A loop phenylalanine of the target, deoxyuridine 5'-triphosphate nucleotidohydrolase, lay against two helices of the 70-residue starting minibinder. All structures and outcomes described here were predicted by a model, and none was measured.

Target sequence: MRLCFVRLSEHATTPTRGPRSAGYDLDSAYDYTIPPMEKALVKTDIQIALSSGCYGRVAPRSGLAAKHFIDVGAGVIDEDYRGNVGVILFNFDKEKFEVKKGDGIAQLICEQVFYPEIEEVQVLDDTERGSGGLGSTGKN

Starting binder: GERVSSAEAERQYERHRLRAIAAFDRLEPGDEAKRERLYEYVKALMGFAADPTPETEAELRARARELFGQ

The two are predicted to dock like this:
């Protein structure tokens, strides 16, 4: 299983992962200034190809949101997406947020996914958890 | 108990984070009152994430009520 990538410009940075990180760093290809209470699409200038049966999830970096009132809009990158990978950053702060070329702004997490057939049924079996309580009492 | 469990805190954090993003996306230009309420909501969320206690949870719920209504 491998993640293939292509640099779309000289500004792109190779996605890297720390030994204990769940995901690969996504770095900004350009400088951005995000005014207070605004959002911006931050380009990475990379193109990716995921292995079959996987999707890419664009997720916040653990320290960025906690320290800077910056959040990343959750994104799913399907295995057949070949566009420029972009990250939407939300600035919840009262101060502008500066992004510099090369700054890590998100992480890419590669996840396996199953494609079950969909079946409508009239009723589901009861479970111990149920809809909110203990009580695997009956069937029916 | 005195503390919100780690798992419960993570579930609340994620739920509130997504609500904040949705509110951000609906924010009209020039609505300064709502901007202020959203800022206070995110601030309370950061406080809860850093220290999940009944007090920080209550503050978070109060700011959510102010932003989203009853």
């Amino acid at each position: 299983m491998r993640l293939c990538f292509v640099r779309l410009s000289e500004h792109a940075t190779t996605p890297t992962r720390g030994p204990r990180s769940a995901g690969y760093d996504l770095d900004s290809a350009y400088d951005y200034t995000i005014p207070p209470m605004e959002k911006a699409l931050v380009k990475t200038d990379i193109q990716i190809a995921l292995s079959s049966g996987c999707y890419g999830r664009v997720a916040p970096r653990s320290g960025l949101a906690a320290k800077h009132f910056i959040d990343v809009g959750a994104g799913v990158i399907d295995e057949d997406y070949r566009g420029n990978v972009g990250v939407i950053l939300f600035n919840f702060d009262k101060e502008k947020f500066e992004v510099k070329k090369g700054d890590g702004i998100a992480q890419l997490i590669c996840e396996q996914v199953f494609y079950p057939e969909i079946e409508e049924v009239q009723v589901l079996d009861d479970t111990e958890r149920g809809s909110g309580g203990l009580g695997s009492t009956g069937k029916n | 108990g005195e503390r919100v469990s780690s798992a419960e805190a993570e579930r609340q954090y994620e739920r509130h984070r997504l609500r904040a993003i949705a509110a951000f996306d609906r924010l009209e230009p020039g609505d300064e009152a709502k901007r202020e309420r959203l800022y206070e909501y995110v601030k309370a969320l950061m406080g809860f994430a850093a220290d999940p206690t009944p007090e920080t949870e209550a503050e978070l719920r109060a700011r959510a009520r102010e932003l989203f209504g009853q």

That phenylalanine was target Phe92. Below, target residues are marked as such, and all others belong to the binder. Each candidate made two swaps in the parent sequence, meaning the best design up to that point.

## Candidate 1

D25I+Y39K replaced Asp25 in helix 1, salt-bridged to target Lys39, and Tyr39 in helix 2, which lay against target Phe69, Asp93 and Lys94. Per the model, the pair probably lowered affinity sharply. No reliable pose emerged. Losing a salt bridge and an aromatic surface together may have been too costly.

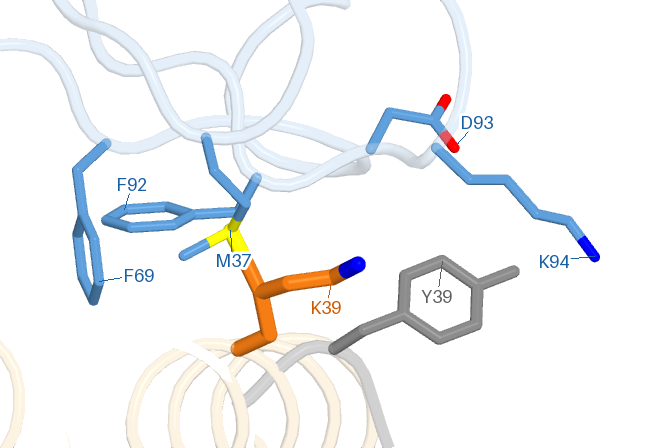
Y39K, with the old side chain gray, the new one orange, and target residues including Phe69, Asp93 and Lys94 blue. Only one of the repeated predictions is pictured each time, with dashes for its possible hydrogen bonds; the text counts only contacts that most of the models share.

## Candidate 2

In R17K+L38K, the original Arg17 of helix 1 had touched target Pro60, paired with target Asp71 and hydrogen-bonded to the target Val72 backbone. Leu38 in helix 2 had met target Met37 and Phe92. According to the prediction, the variant bound far worse than the parent sequence. It could not be placed with confidence, perhaps because Lys38 brought a charge to a hydrophobic patch.

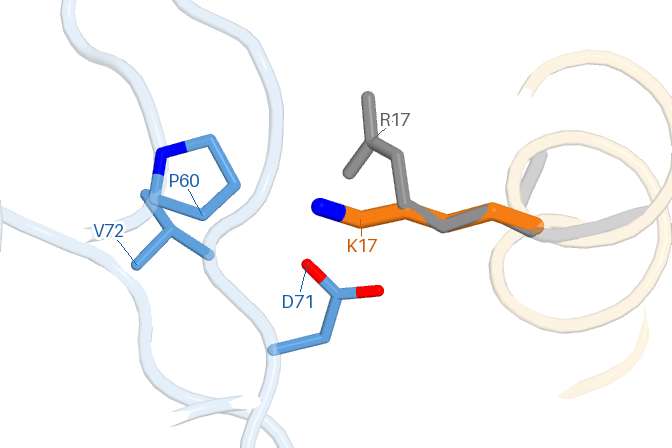
R17K, overlaid on the earlier pose, near target Pro60, Asp71 and Val72.

## Candidate 3

I21M+M46N changed Ile21 in helix 1, which touched target Phe90, and Met46 in helix 2, which touched target Ala65 and Ala66. Applied to the parent sequence, the swaps strongly favored predicted binding, and both were carried forward. Met21 reached target Val72, Gly73, Phe90 and Phe92, while Asn46 kept only target Ala66. The longer, flexible methionine plausibly filled the surface better, though neither swap was tested alone.

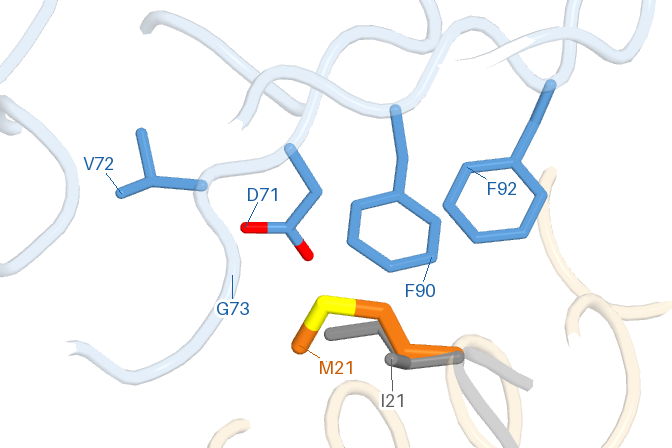
I21M beside target Val72, Gly73, Phe90 and Phe92.

## Candidate 4

F24Y+L38I altered Phe24 in helix 1, which covered target Met37, Glu38, Lys39, Phe90 and Phe92, and Leu38, next to target Met37 and Phe92. Computationally, this binder bound less favorably than the parent sequence. Both positions kept their partners and Tyr24 hydrogen-bonded to the target Met37 backbone, but Ala20 lost target Phe92. The added hydroxyl or altered branching may have disturbed a close fit.

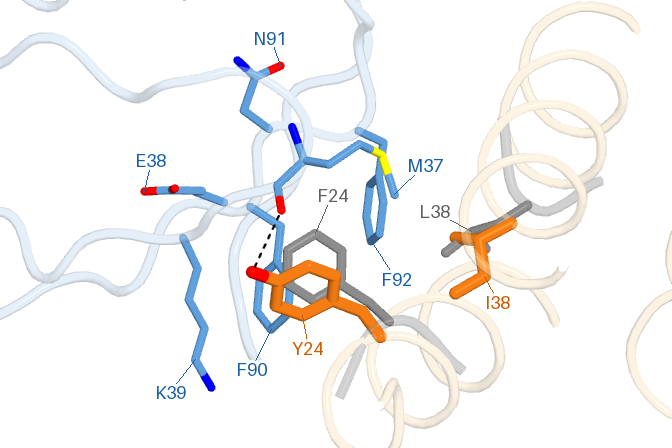
F24Y+L38I around target Met37, Phe90 and Phe92.

## Candidate 5

R17K+L27M revisited Arg17, in contact with target Pro60, Asp71 and Val72, and changed loop residue Leu27, which grazed target Met37. The model indicated that affinity probably fell. Met27 settled against target Met37 and Lys17 kept the salt bridge, but the backbone hydrogen bond vanished, and Met21 traded target Phe92 for target Asp71. Lysine apparently could not serve several partners as arginine's broad guanidinium had.

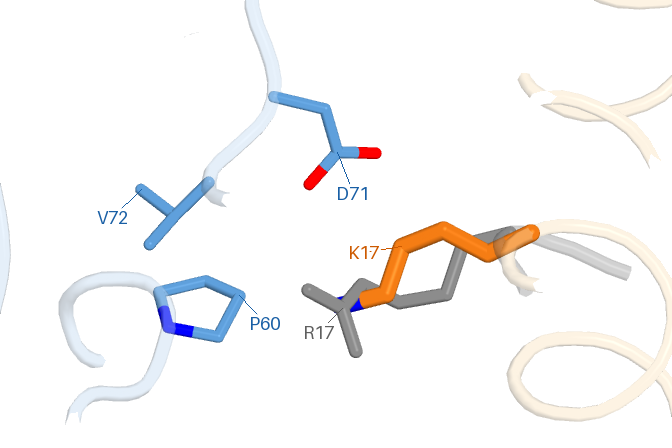
R17K facing target Pro60, Asp71 and Val72.

## Candidate 6

F24L+V42R replaced Phe24, on the patch around target Met37 and Phe90, and Val42 in helix 2, which touched target Phe69 and Phe92. The variant was predicted to bind better and became the parent sequence. Arg42 kept both of valine's partners and added a salt bridge to target Asp71. Leu24 gave up target Lys39, against which Asp25 now rested, and Leu27 engaged target Met37. The new charge pair was a likely contributor, although the smaller leucine may also have helped.

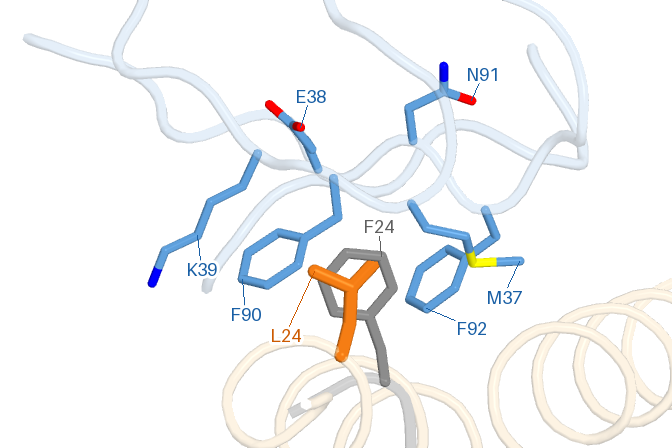
F24L against target Met37, Glu38, Phe90 and Phe92.

## Candidate 7

M21N+K43V exchanged Met21, by now touching target Asp71, Gly73, Phe90 and Phe92, and Lys43 in helix 2, which lay on target Phe69. In the model, these swaps heavily disfavored binding. Val43 kept its partner, but Asn21 reached only the two phenylalanines, and Leu24, Leu27 and Tyr39 each lost a contact. A short polar amide probably made a poor substitute for methionine on this aromatic surface.

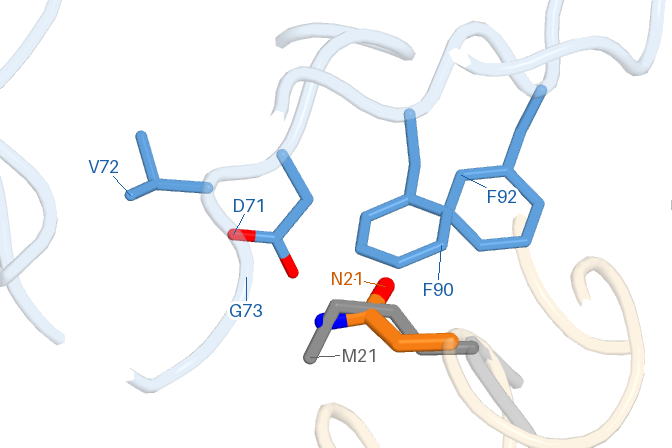
M21N near target Asp71, Gly73, Phe90 and Phe92.

## Candidate 8

D25E+Y39F changed Asp25, paired with target Lys39, and Tyr39, which spanned target Met37, Phe69, Asp93 and Lys94. Computed binding was comparable to that of the parent sequence, which was retained. Glu25 preserved the salt bridge and also touched target Phe90, while Phe39 kept all of tyrosine's partners. The ring therefore seemed to matter more than its hydroxyl.

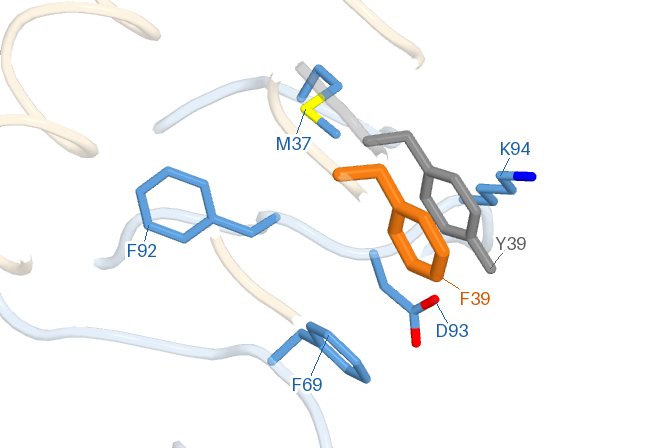
Y39F among target Met37, Phe69, Asp93 and Lys94.

## Candidate 9

R17H+M21Q replaced Arg17, bonded to target Asp71 and Val72, and Met21, which stretched from target Asp71 and Gly73 to target Phe90 and Phe92. Per the model, the swaps probably reduced affinity. His17 only brushed target Asp71, and Arg42 no longer packed against it. Gln21 hydrogen-bonded to that aspartate but lost target Gly73. The new bond apparently could not repay the loss of Arg17's interactions.

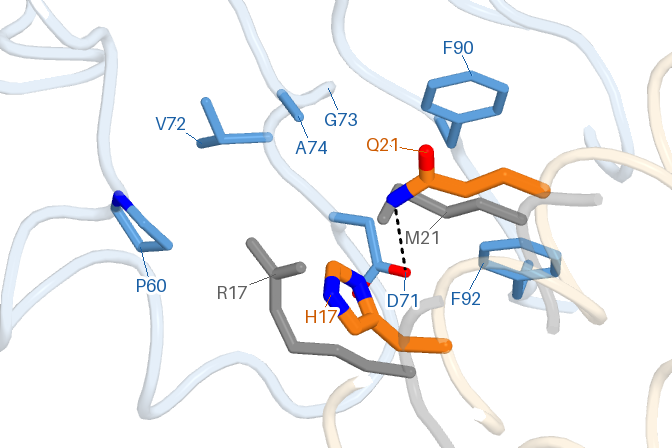
R17H+M21Q with target Asp71, Val72, Phe90 and Phe92.

## Candidate 10

D25T+L27F altered Asp25, the salt-bridge partner of target Lys39, and Leu27, which leaned on target Met37. The prediction had this variant binding about as well as the parent sequence, which stayed in place. Thr25 hydrogen-bonded to target Lys39, and Phe27 found no lasting contact. Neither the salt bridge nor the loop contact appeared essential.

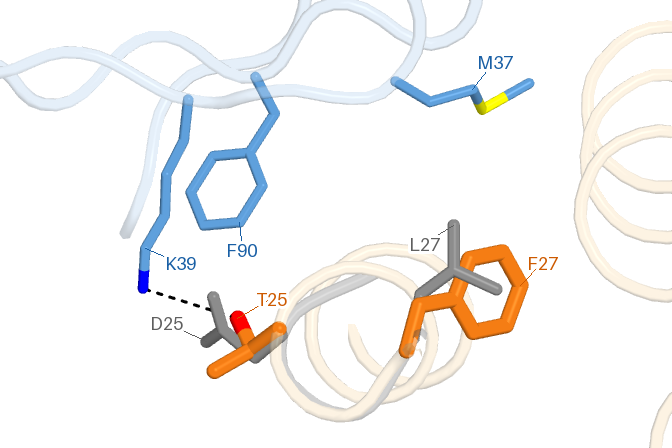
D25T+L27F near target Met37, Lys39 and Phe90.

## Candidate 11

Y13M+R17Y changed Tyr13 in helix 1, which skimmed target Asp71, and Arg17, which held that aspartate and the target Val72 backbone. Applied to the parent sequence, the pair disfavored modelled binding. Met13 made no stable contact, and Tyr17 hardly reached target Asp71. Met21 and Arg42 also lost some packing. An uncharged ring was probably ill suited to arginine's place beside a carboxylate.

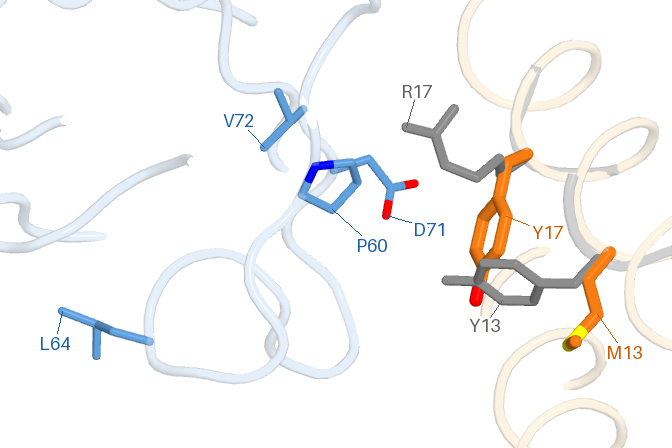
Y13M+R17Y near target Pro60, Leu64, Asp71 and Val72.

## Candidate 12

R42V+N46R reverted Arg42, which touched target Phe69 and Phe92 and paired with target Asp71, and replaced Asn46, at the edge of target Phe69. Computationally, the binder compared unfavorably with the parent sequence. Val42 lost the salt bridge, while Arg46 met target Phe69 and hydrogen-bonded to the backbone of target Ala65 and Ala66. Arginine seemed more useful at position 42 than at 46.

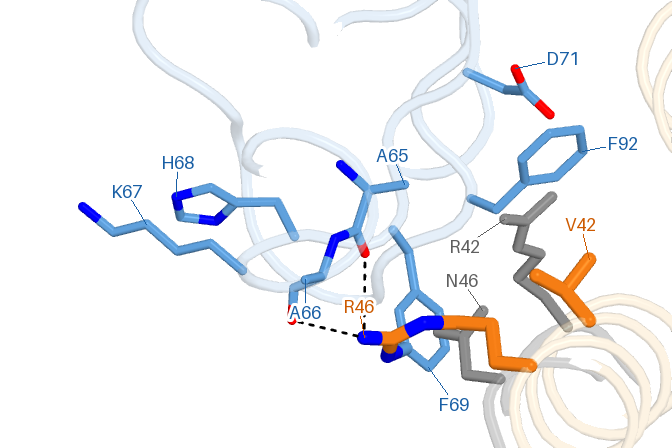
R42V+N46R alongside target Ala65, Ala66, Phe69 and Asp71.

## Candidate 13

Y13N+L38A replaced Tyr13, in marginal contact with target Asp71, and Leu38, seated on target Met37 and Phe92. The model pointed to a large drop in affinity. Asn13 had no persistent partner, Ala38 scarcely reached leucine's patch, and Leu27, Tyr39 and Arg42 each shed a contact. Since lysine and isoleucine here had also accompanied losses, leucine's size and shape plausibly supported the surrounding interface.

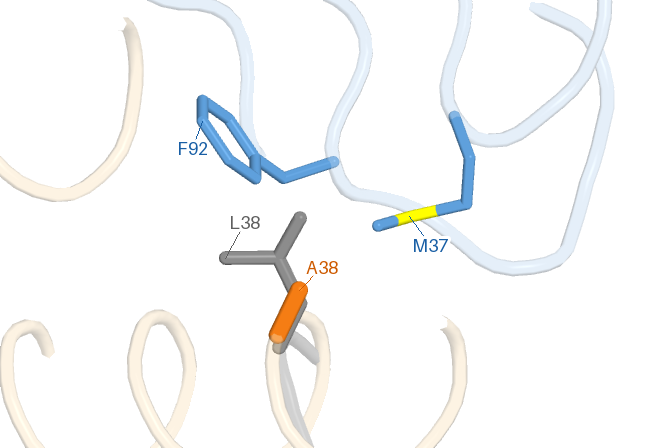
L38A opposite target Met37 and Phe92.

## Candidate 14

R17N+K43M exchanged Arg17, linked to target Asp71 and Val72, and Lys43, resting on target Phe69. According to the prediction, the variant bound much worse than the parent sequence. Met43 kept its partner. Asn17 offered target Asp71 only a hydrogen bond, and Arg42 lost its packing there. Reduced reach and charge at position 17 probably contributed, though the contacts did not explain why the drop was so large.

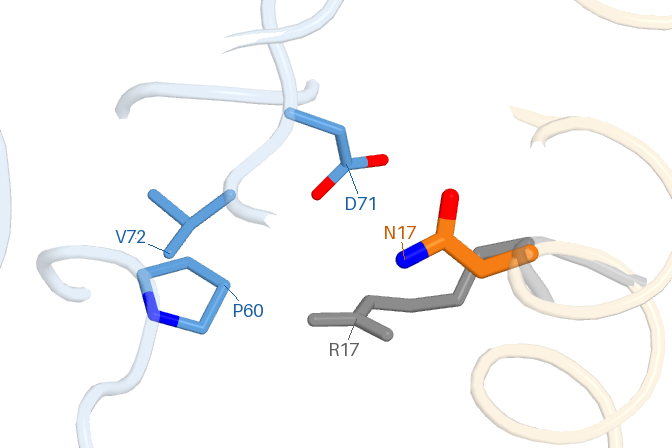
R17N beside target Pro60, Asp71 and Val72.

## Candidate 15

A20Y+R35E changed Ala20 in helix 1, which sat against target Phe92, and Arg35 in helix 2, which touched target Met37. Together they strongly disfavored predicted binding. The model found no dependable arrangement of the complex. Tyrosine may have been too large for alanine's space, although the charge reversal could also have hurt.

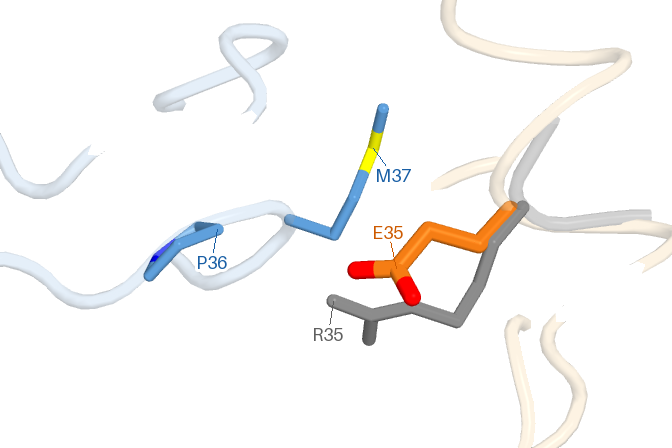
R35E, overlaid on the earlier pose, near target Pro36 and Met37.

## Candidate 16

A20F+R35M again replaced Ala20 and Arg35, the neighbors of target Phe92 and Met37 respectively. Computationally, this binder bound far less favorably than the parent sequence. Its placement was also uncertain. With no negative charge introduced at position 35 this time, crowding at position 20 became the more likely shared cause.

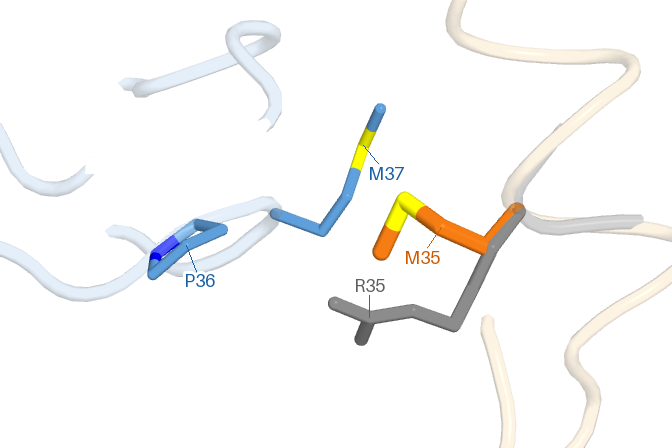
R35M, superimposed on the earlier pose, beside target Pro36 and Met37.

## Candidate 17

A20W+D25Y altered Ala20, against target Phe92, and Asp25, paired with target Lys39. Per the model, affinity probably fell steeply, and no trustworthy pose was obtained. Every aromatic residue tried at position 20 had ended this way, whatever its companion swap. That suggested there was little room beside target Phe92, though no single swap isolated the effect.

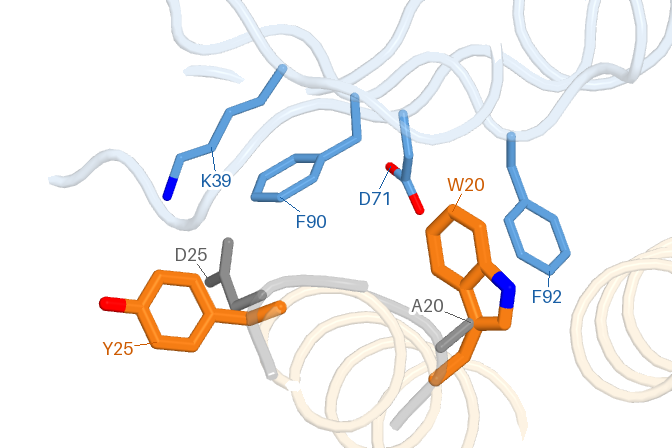
A20W+D25Y with target Lys39, Asp71, Phe90 and Phe92.

## The resulting design

The best design was candidate 6, which carried I21M+F24L+V42R+M46N relative to the start and was predicted to bind far better, with a confidently modelled interface.

Final binder: GERVSSAEAERQYERHRLRAMAALDRLEPGDEAKRERLYEYRKALNGFAADPTPETEAELRARARELFGQ

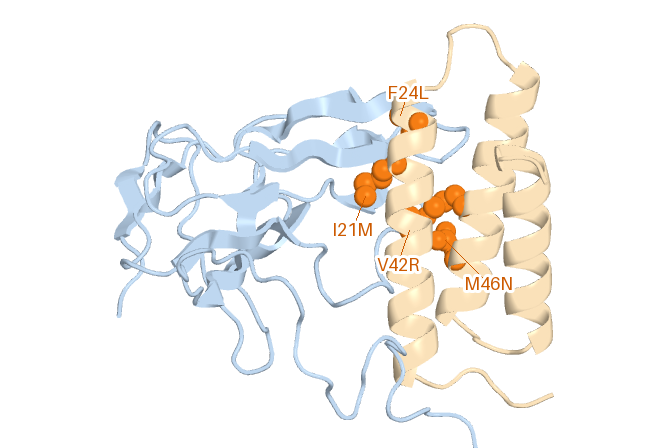
The whole final complex, with the target pale blue, the binder pale orange, and side chains that differ from the start as orange spheres.

## What the target wanted

The predictions favored a closely fitted hydrophobic center around target Met37, Phe90 and Phe92, built from a small Ala20, a flexible Met21, and leucines at 24 and 38. Beside it, they favored arginines at 17 and 42, both paired with target Asp71, with Arg17 also bonding to the target Val72 backbone.

At the rim, either tyrosine or phenylalanine at 39 covered target Phe69, alongside Lys43. Arg35 lay on target Met37, and Glu36, never varied, paired with target Lys94. Position 25 accepted aspartate, glutamate or threonine as a partner for target Lys39, and the contact from position 27 seemed dispensable.

Because swaps came in pairs, these individual preferences remained inferences. The predictions argued against aromatic bulk at 20, polar amides at 21, replacing Leu38, and giving up either arginine at target Asp71, even in exchange for new hydrogen bonds.